An arginine projects from a helix in the middle of this binding site, with a tryptophan nearby and small side chains such as serine and alanine around it. The site belongs to a GntR family transcriptional regulator from Streptomycetaceae.

The target sequence is: MDIDRAEPHWPQVAAEIRRRIGSGTYRAGERLPGTVALAAEFDVSQSTASRALASLRPEGLVYVVSGRGYFVSEAAG

The binder is an antibody Fv with a heavy chain (HC) and a light chain (LC), and it starts as: VH: QVQLVQSGAEVKKPGSSVKVSCKASGYTFTSYYINWVRQAPGQGLEWIGQIDPEKGETNYNAKFQGRVTITVDKSTTTAYMELSSLRSEDTAVYFCAGIDSRDDLYDPNYWGQGTTVTVSS VL: DIQMTQSPSSLSASVGDRVTITCKASQDIYVFLAWYQQKPGKAPKFLIYYADVLAWGVPDRFSGSGSGTDFTLTISSLQPEDFATYFCQQNDEPPYTFGQGTKLEIK

This is the structural model for those sequences.
């Protein structure tokens, strides 16, 4: 939950979201918290939260629906 | 509707300064970093710098460090870019842009219409 | 500074063609790459962000791909309104540099 302020922030946020997907805290097809909510939770900028979410797309873990936000990929299970 | 409306064209002499304004409307002004980008005639795009309108923090391309000042006025939701010690190679169209969206439901990237600055002797 | 190199500098194509434009970064920029379309006398128009996410209202004939250093913009079936200059921009580290542009002309 707490991030190391001496290290880059967005990779740590991405790692925690990845862990939550793998543990089942976020389930396949579920809408993820938005950048505002994630920024507040991790005490990071909205840009940092947005970058963290975007970085998970090449991994196949999440997808974006324009106007709706980020979702856990159906294949992430 | 988001709009970025820039001030009018300028003709300047070498050694002078120019200050371009960028009036934002249709969104919460502090939601986007305001960026300045220029384009010389027939050339590509060049990033000049940016400002966080909430905190007033700036970041400049080193090429312009010492000649550029980017500011905001929250009360009028207007950003400004001032470029000093003008040279003929500063002749370009100058754009302001709201880049780096914070809203993951939408990713709006809005550009002003551009301001032509001509520097001639 | 991160250098962005686009290929080709220009190309000629016909309506209906599949067009591919590439952009290479001098270092890893992960997915922090945007694509823009610019027509003469106009401001750039945002097409794609985070390498492969279409901006609102952009036709689905446009697509992006890539991560790391190598990125691609594809137009699957070229339309008359697609004749323009295309730019990539890295958004990883300031200065947020642009590629030199690719001019797409009608054949």

Numbering runs sequentially along each chain and follows no antibody scheme. Every structure here, and every verdict on whether binding rises, falls or holds, is computed rather than measured.

At the start, LC Tyr30 and Phe32 rest against target Trp10, while LC Phe32 and Asn91 meet the central arginine, Arg51. LC Val31, Tyr50 and Asp52 line the same helix, and LC Val53 touches target Val64. HC Asp104 and Leu105 lie against target Gly34 and Gly67, respectively. Each design is made from the running best, initially this Fv.

When HC S101A+D104G and LC F32P are introduced, the predicted complex is far weaker. HC Ser101 had grazed target Ser50, HC Asp104 had touched Gly34, and LC Phe32 had packed against Trp10 and Arg51; now the binder cannot be placed reliably. Losing the aromatic ring is a plausible cause, but the three mutations cannot be separated.

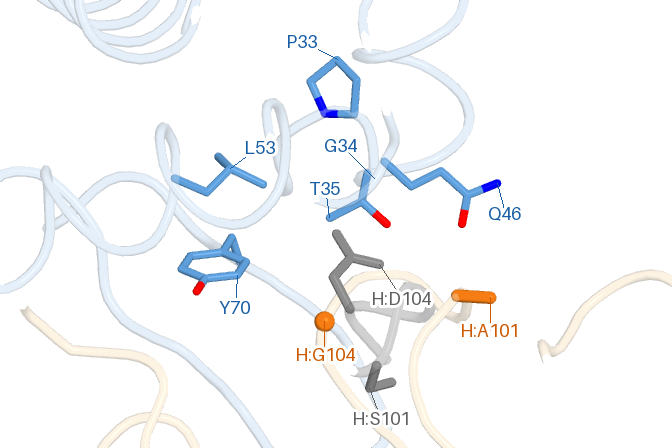
HC D104G+S101A, with old side chains in gray, new ones in orange, and target residues including Gly34, Thr35 and Gln46 in blue. These views use one predicted model apiece and draw its polar contacts as dashes; the discussion ignores those that don't recur across predictions.

LC Y50P is evaluated next, and the result is a looser predicted binder than the running best. The tyrosine hydrogen-bonds to target Ser50 and covers Ala54, whereas the proline design finds no dependable position. Proline lacks both the hydroxyl and the aromatic face, and it may also distort the loop.

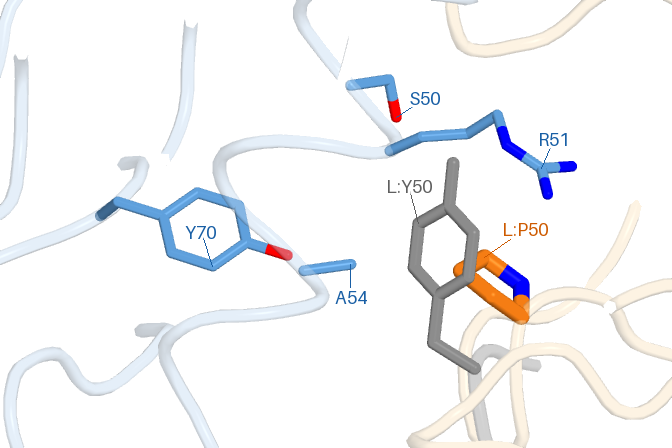
LC Y50P beside target Ser50, Arg51, Ala54 and Tyr70.

With HC L105A and LC V31E+Y96L installed, the binder is expected to prove far inferior. HC Leu105 had touched target Gly67 and LC Val31 had sat on Ala54 and Pro58, while LC Tyr96 had no lasting contact. No trustworthy arrangement emerges. A charged glutamate probably suits that nonpolar patch poorly, though it is not tested alone.

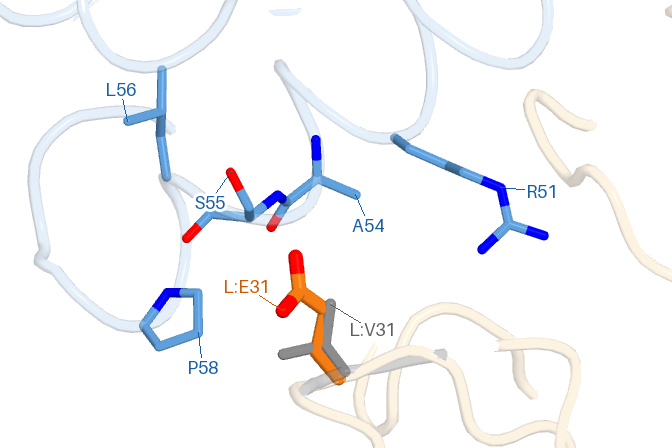
LC V31E laid onto the earlier design's pose, near target Ala54, Ser55 and Pro58.

The model's output for HC S101A+R102Y with LC V31E is severely impaired binding. The two HC residues had only brushed the target, Ser101 at Ser50 and Arg102 at Thr35 and Gln46, and the new contacts are unresolved. A second failure containing LC V31E adds to the suspicion without proving it.

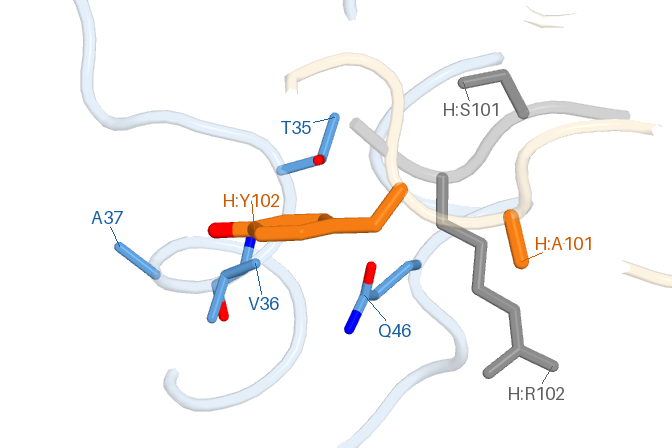
HC R102Y+S101A laid onto the earlier design's pose, near target Thr35, Val36 and Gln46.

When LC F32L is introduced, the modelled complex is weaker. The packing against target Trp10 and Arg51 gives way to an uncertain placement. Leucine is still hydrophobic, so the missing feature may be the flat ring, which can lie against an indole or an arginine's guanidinium group.

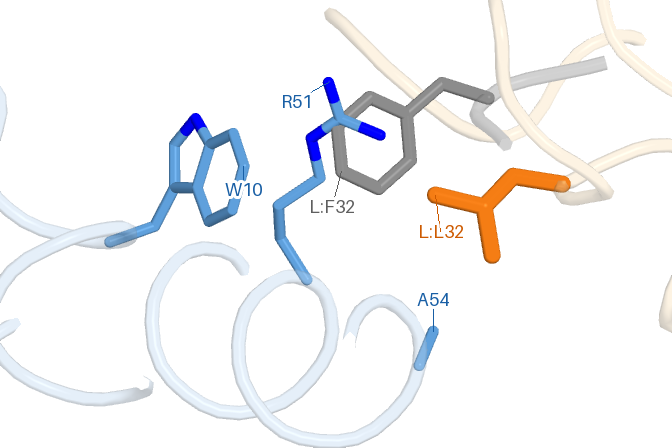
LC F32L with target Trp10, Arg51 and Ala54.

The mutation under evaluation is now LC F32Y, and it gives a much looser predicted binder than the running best. Tyrosine keeps the ring, yet no convincing fit against target Trp10 and Arg51 remains. The only addition is a hydroxyl, which suggests that the ring's tip has no room or no partner for a polar group.

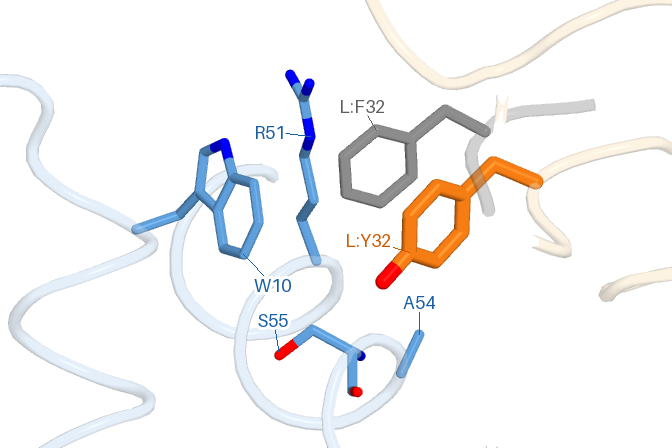
LC F32Y with target Trp10, Arg51, Ala54 and Ser55.

With HC L105I installed, the binder is predicted to be about equivalent. Leucine's contact with target Gly67 is exchanged for glancing contacts with Ser50 and Tyr70. The position seems to accept either branching pattern, and the running best stays as it is.

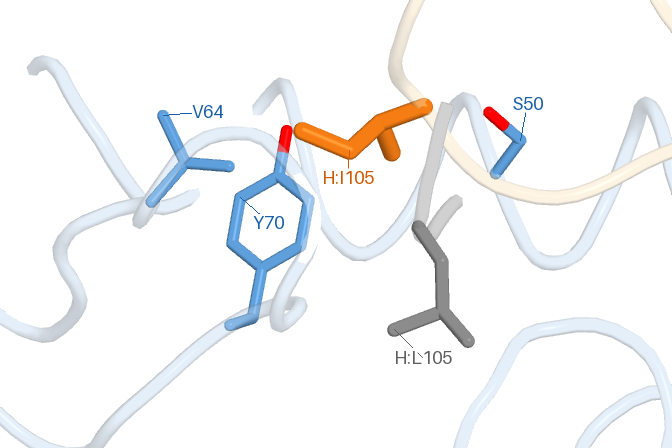
HC L105I, with the old binder laid onto the new pose, near target Ser50, Val64 and Tyr70.

For LC V31Y, the model reports greatly impaired binding. Valine fits against target Ala54 and Pro58, but with tyrosine the binder has no well-defined position. The likely reason is size, since a side chain lying close against a helix has little room to grow.

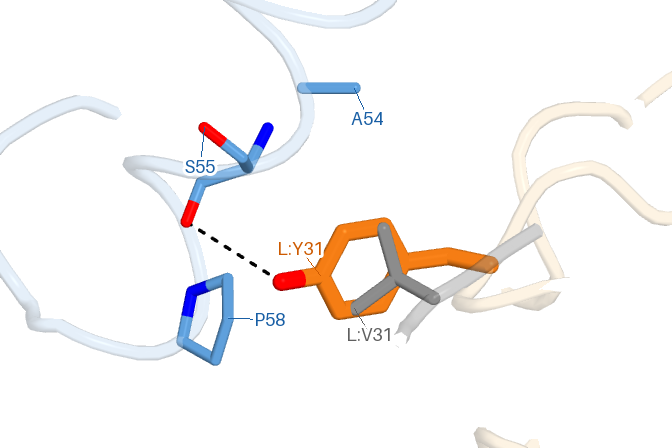
LC V31Y facing target Ala54, Ser55 and Pro58.

When HC S101Y is introduced, the predicted complex is tighter. Where serine barely reached target Ser50, tyrosine packs against Gln46, Ser47 and Ser50 and adds a backbone hydrogen bond to Thr35. Its neighbours gain contacts too: HC Arg102 with target Val36, HC Asp103 with Gly69, and HC Tyr106 with Ser66. The ring appears to fill vacant space and settle the whole CDR-H3 loop. This design becomes the running best.

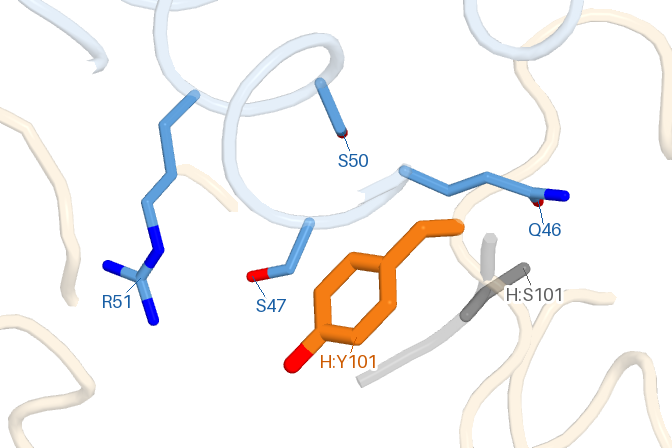
HC S101Y beside target Gln46, Ser47, Ser50 and Arg51.

Next to be evaluated is HC D103L+D104T with LC V53N, a far looser binder than the running best in the prediction. HC Asp103 had formed a salt bridge with target Arg31 and hydrogen bonds with Thr35, while HC Asp104 had only skimmed the surface. LC Val53 had packed against target Arg57 and Val64. The new design cannot be placed with confidence, perhaps because a polar contact turns greasy while a nonpolar one turns polar.

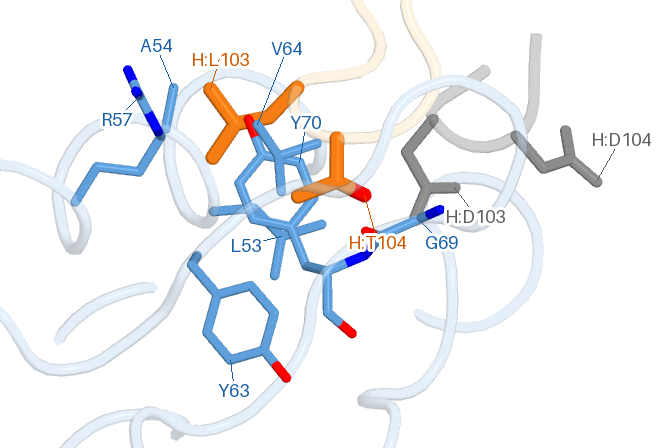
HC D103L+D104T laid onto the earlier design's pose, with target residues including Arg57, Val64, Gly69 and Tyr70.

With HC R102H and LC F32Q+W56Q installed, the binder is expected to be greatly inferior. HC Arg102 had leaned on target Val36, LC Phe32 had met Trp10 and Arg51, and LC Trp56 had grazed Ser66. No reliable interface replaces these contacts. The earlier single mutations make LC F32Q the leading suspect, though the others may contribute.

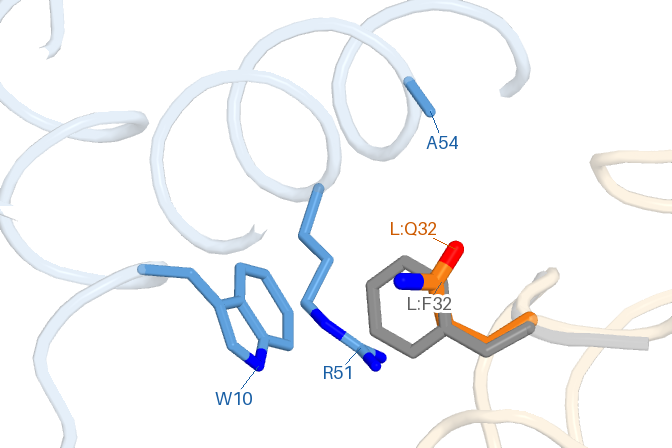
LC F32Q laid onto the earlier design's pose, near target Trp10, Arg51 and Ala54.

The model's output for HC Y106L with LC N91G+Y96L is impaired binding. HC Leu106 gives up the tyrosine's packing on target Ser66 and Gly67, and LC Leu96 loses a faint contact with Arg51. LC Gly91 keeps the backbone hydrogen bond to that arginine, which needs no side chain. Elsewhere, HC Tyr101 lets go of target Thr35, Gln46 and Ser47. A new salt bridge from LC Asp92 to target Arg51 and new packing of HC Arg102 on Gln46 apparently do not compensate.

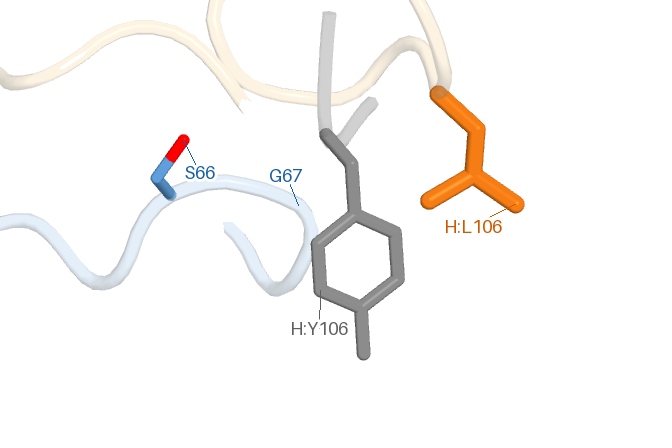
HC Y106L beside target Ser66 and Gly67.

When HC D103Y is introduced, the computed complex is weaker. Aspartate had paired with target Arg31, hydrogen-bonded to Thr35 and nestled against Gly34, Gly69 and Tyr70; tyrosine merely brushes Ser50. HC Tyr101 also loses its hold on target Thr35, Gln46 and Ser50, although HC Asp104 picks up Thr35 and LC Ser67 reaches Pro58. A small acidic side chain seems to anchor this loop in a way that a bulky neutral one cannot.

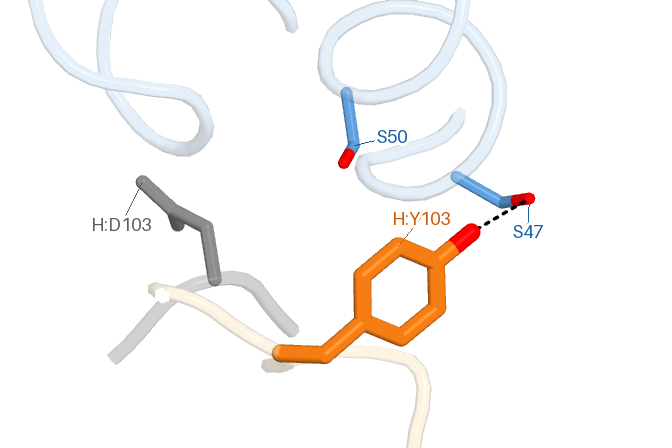
HC D103Y, with the old binder laid onto the new pose, near target Ser47 and Ser50.

Evaluating LC F32V gives a much looser predicted binder than the running best. The packing on target Trp10 and Arg51 is replaced by no clear binding mode. Valine is probably too short to span them, and together with the leucine and tyrosine results this points to a need for phenylalanine's particular shape.

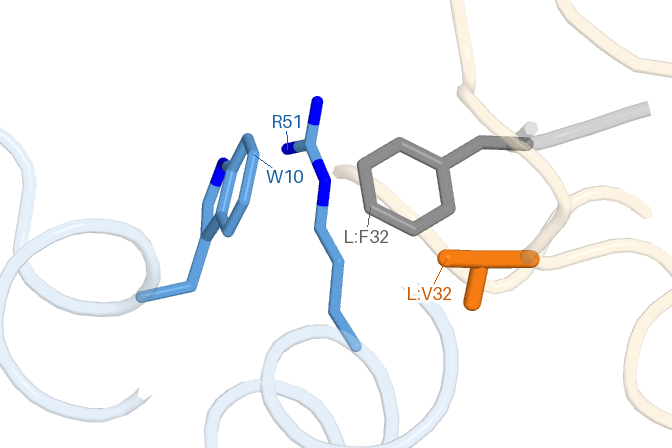
LC F32V with target Trp10 and Arg51.

With LC P94Y installed, the binder is predicted to prove far inferior. Neither residue makes steady contact with the target, yet the binder shifts and HC Tyr101 loses target Thr35, Gln46 and Ser50. Direct contacts at the mutated position do not explain this. Proline may hold CDR-L3 in a shape on which the rest of the interface depends.

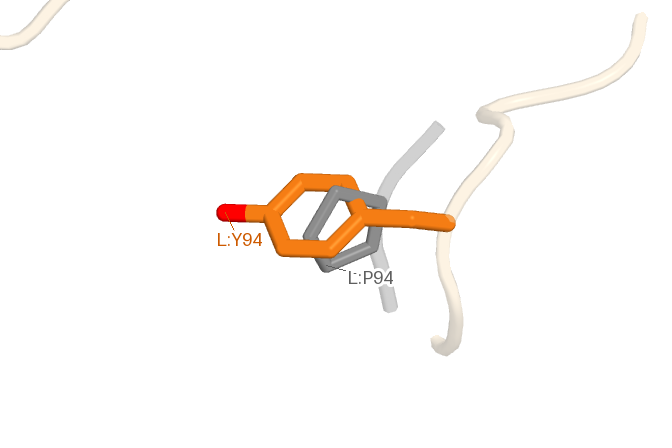
LC P94Y, with no target residue close enough to be drawn.

For HC E54Y with LC V53L+N91D, the model reports improved binding. LC Asp91 keeps the backbone hydrogen bond to target Arg51 and adds a salt bridge, which neutral asparagine could not make. LC Leu53 covers target Arg57 and Val64 as valine did, perhaps more fully. HC position 54 has no steady contact before or after. Elsewhere, HC Tyr33 gains packing on target Ser47, and HC Asp103 loses the hydrogen bond from its backbone to Thr35. The new charge pair is an attractive explanation, but no design isolates it. All three mutations carry forward into the running best.

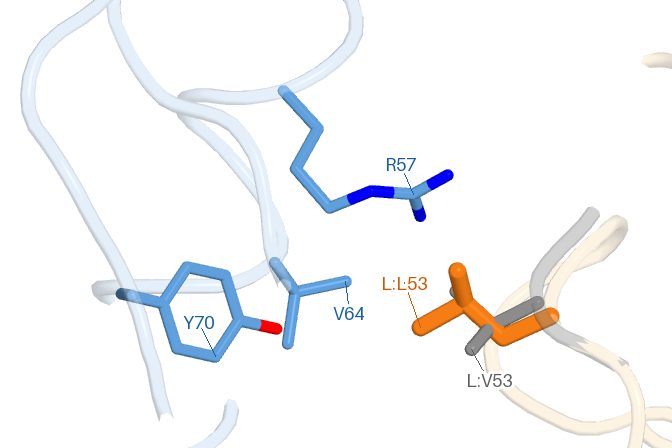
LC V53L beside target Arg57, Val64 and Tyr70.

When HC Y106M and LC Y50L+D52Y are introduced, the predicted complex is far weaker. HC Tyr106 had covered target Ser66 and Gly67, LC Tyr50 had engaged Ser50, Ala54 and Arg57, and LC Asp52 had formed a salt bridge with Arg57. The binder now has no credible placement. Two rings, a hydrogen-bonding hydroxyl and a charge leave their positions together, so the blame cannot be divided.

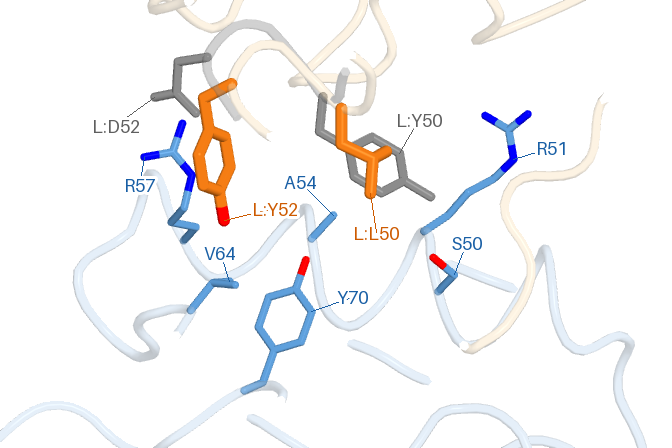
LC Y50L+D52Y with target residues including Ser50, Ala54 and Arg57.

The best design overall carries HC E54Y+S101Y and LC V53L+N91D. It is predicted to bind far better than the starting Fv, and its interface is modelled with confidence.

Its sequence is: VH: QVQLVQSGAEVKKPGSSVKVSCKASGYTFTSYYINWVRQAPGQGLEWIGQIDPYKGETNYNAKFQGRVTITVDKSTTTAYMELSSLRSEDTAVYFCAGIDYRDDLYDPNYWGQGTTVTVSS VL: DIQMTQSPSSLSASVGDRVTITCKASQDIYVFLAWYQQKPGKAPKFLIYYADLLAWGVPDRFSGSGSGTDFTLTISSLQPEDFATYFCQQDDEPPYTFGQGTKLEIK

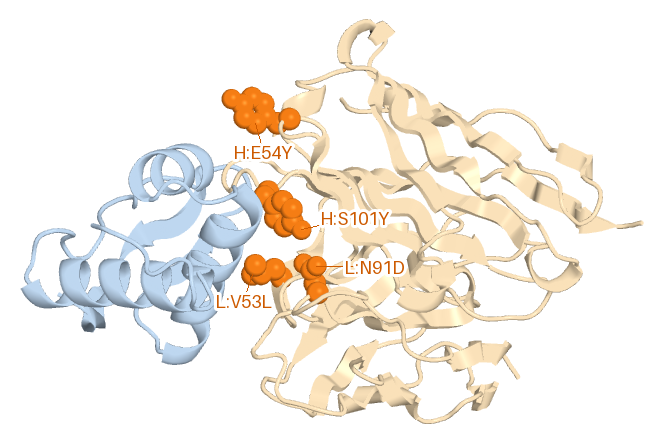
The whole final complex, with the target in pale blue, the binder in pale orange, and side chains that differ from the start as orange spheres.

The predictions favor a binder that lays aromatic rings along the target's helix and meets its arginines with aspartates. On the LC, that means phenylalanine at 32 against target Trp10 and Arg51, with LC Tyr30 alongside, a compact nonpolar residue at 31 against Ala54 and Pro58, and tyrosine at 50 for Ser50. An aliphatic residue at LC 53 covers target Arg57 and Val64. On the HC, tyrosine at 101 is favored against target Gln46, Ser47 and Ser50, supported by HC Arg102 on Val36 and HC Tyr106 on Ser66 and Gly67, while position 105 accepts leucine or isoleucine.

The charge pairs join HC Asp103 to target Arg31, LC Asp52 to Arg57 and LC Asp91 to Arg51, though only the first aspartate is tested by a single mutation. The predictions argue against even conservative replacements of LC Phe32, against bulk and probably charge at LC 31, and against proline at LC 50 or a large neutral residue at HC 103. They also favor keeping LC Pro94, which appears to matter despite making no steady contact with the target.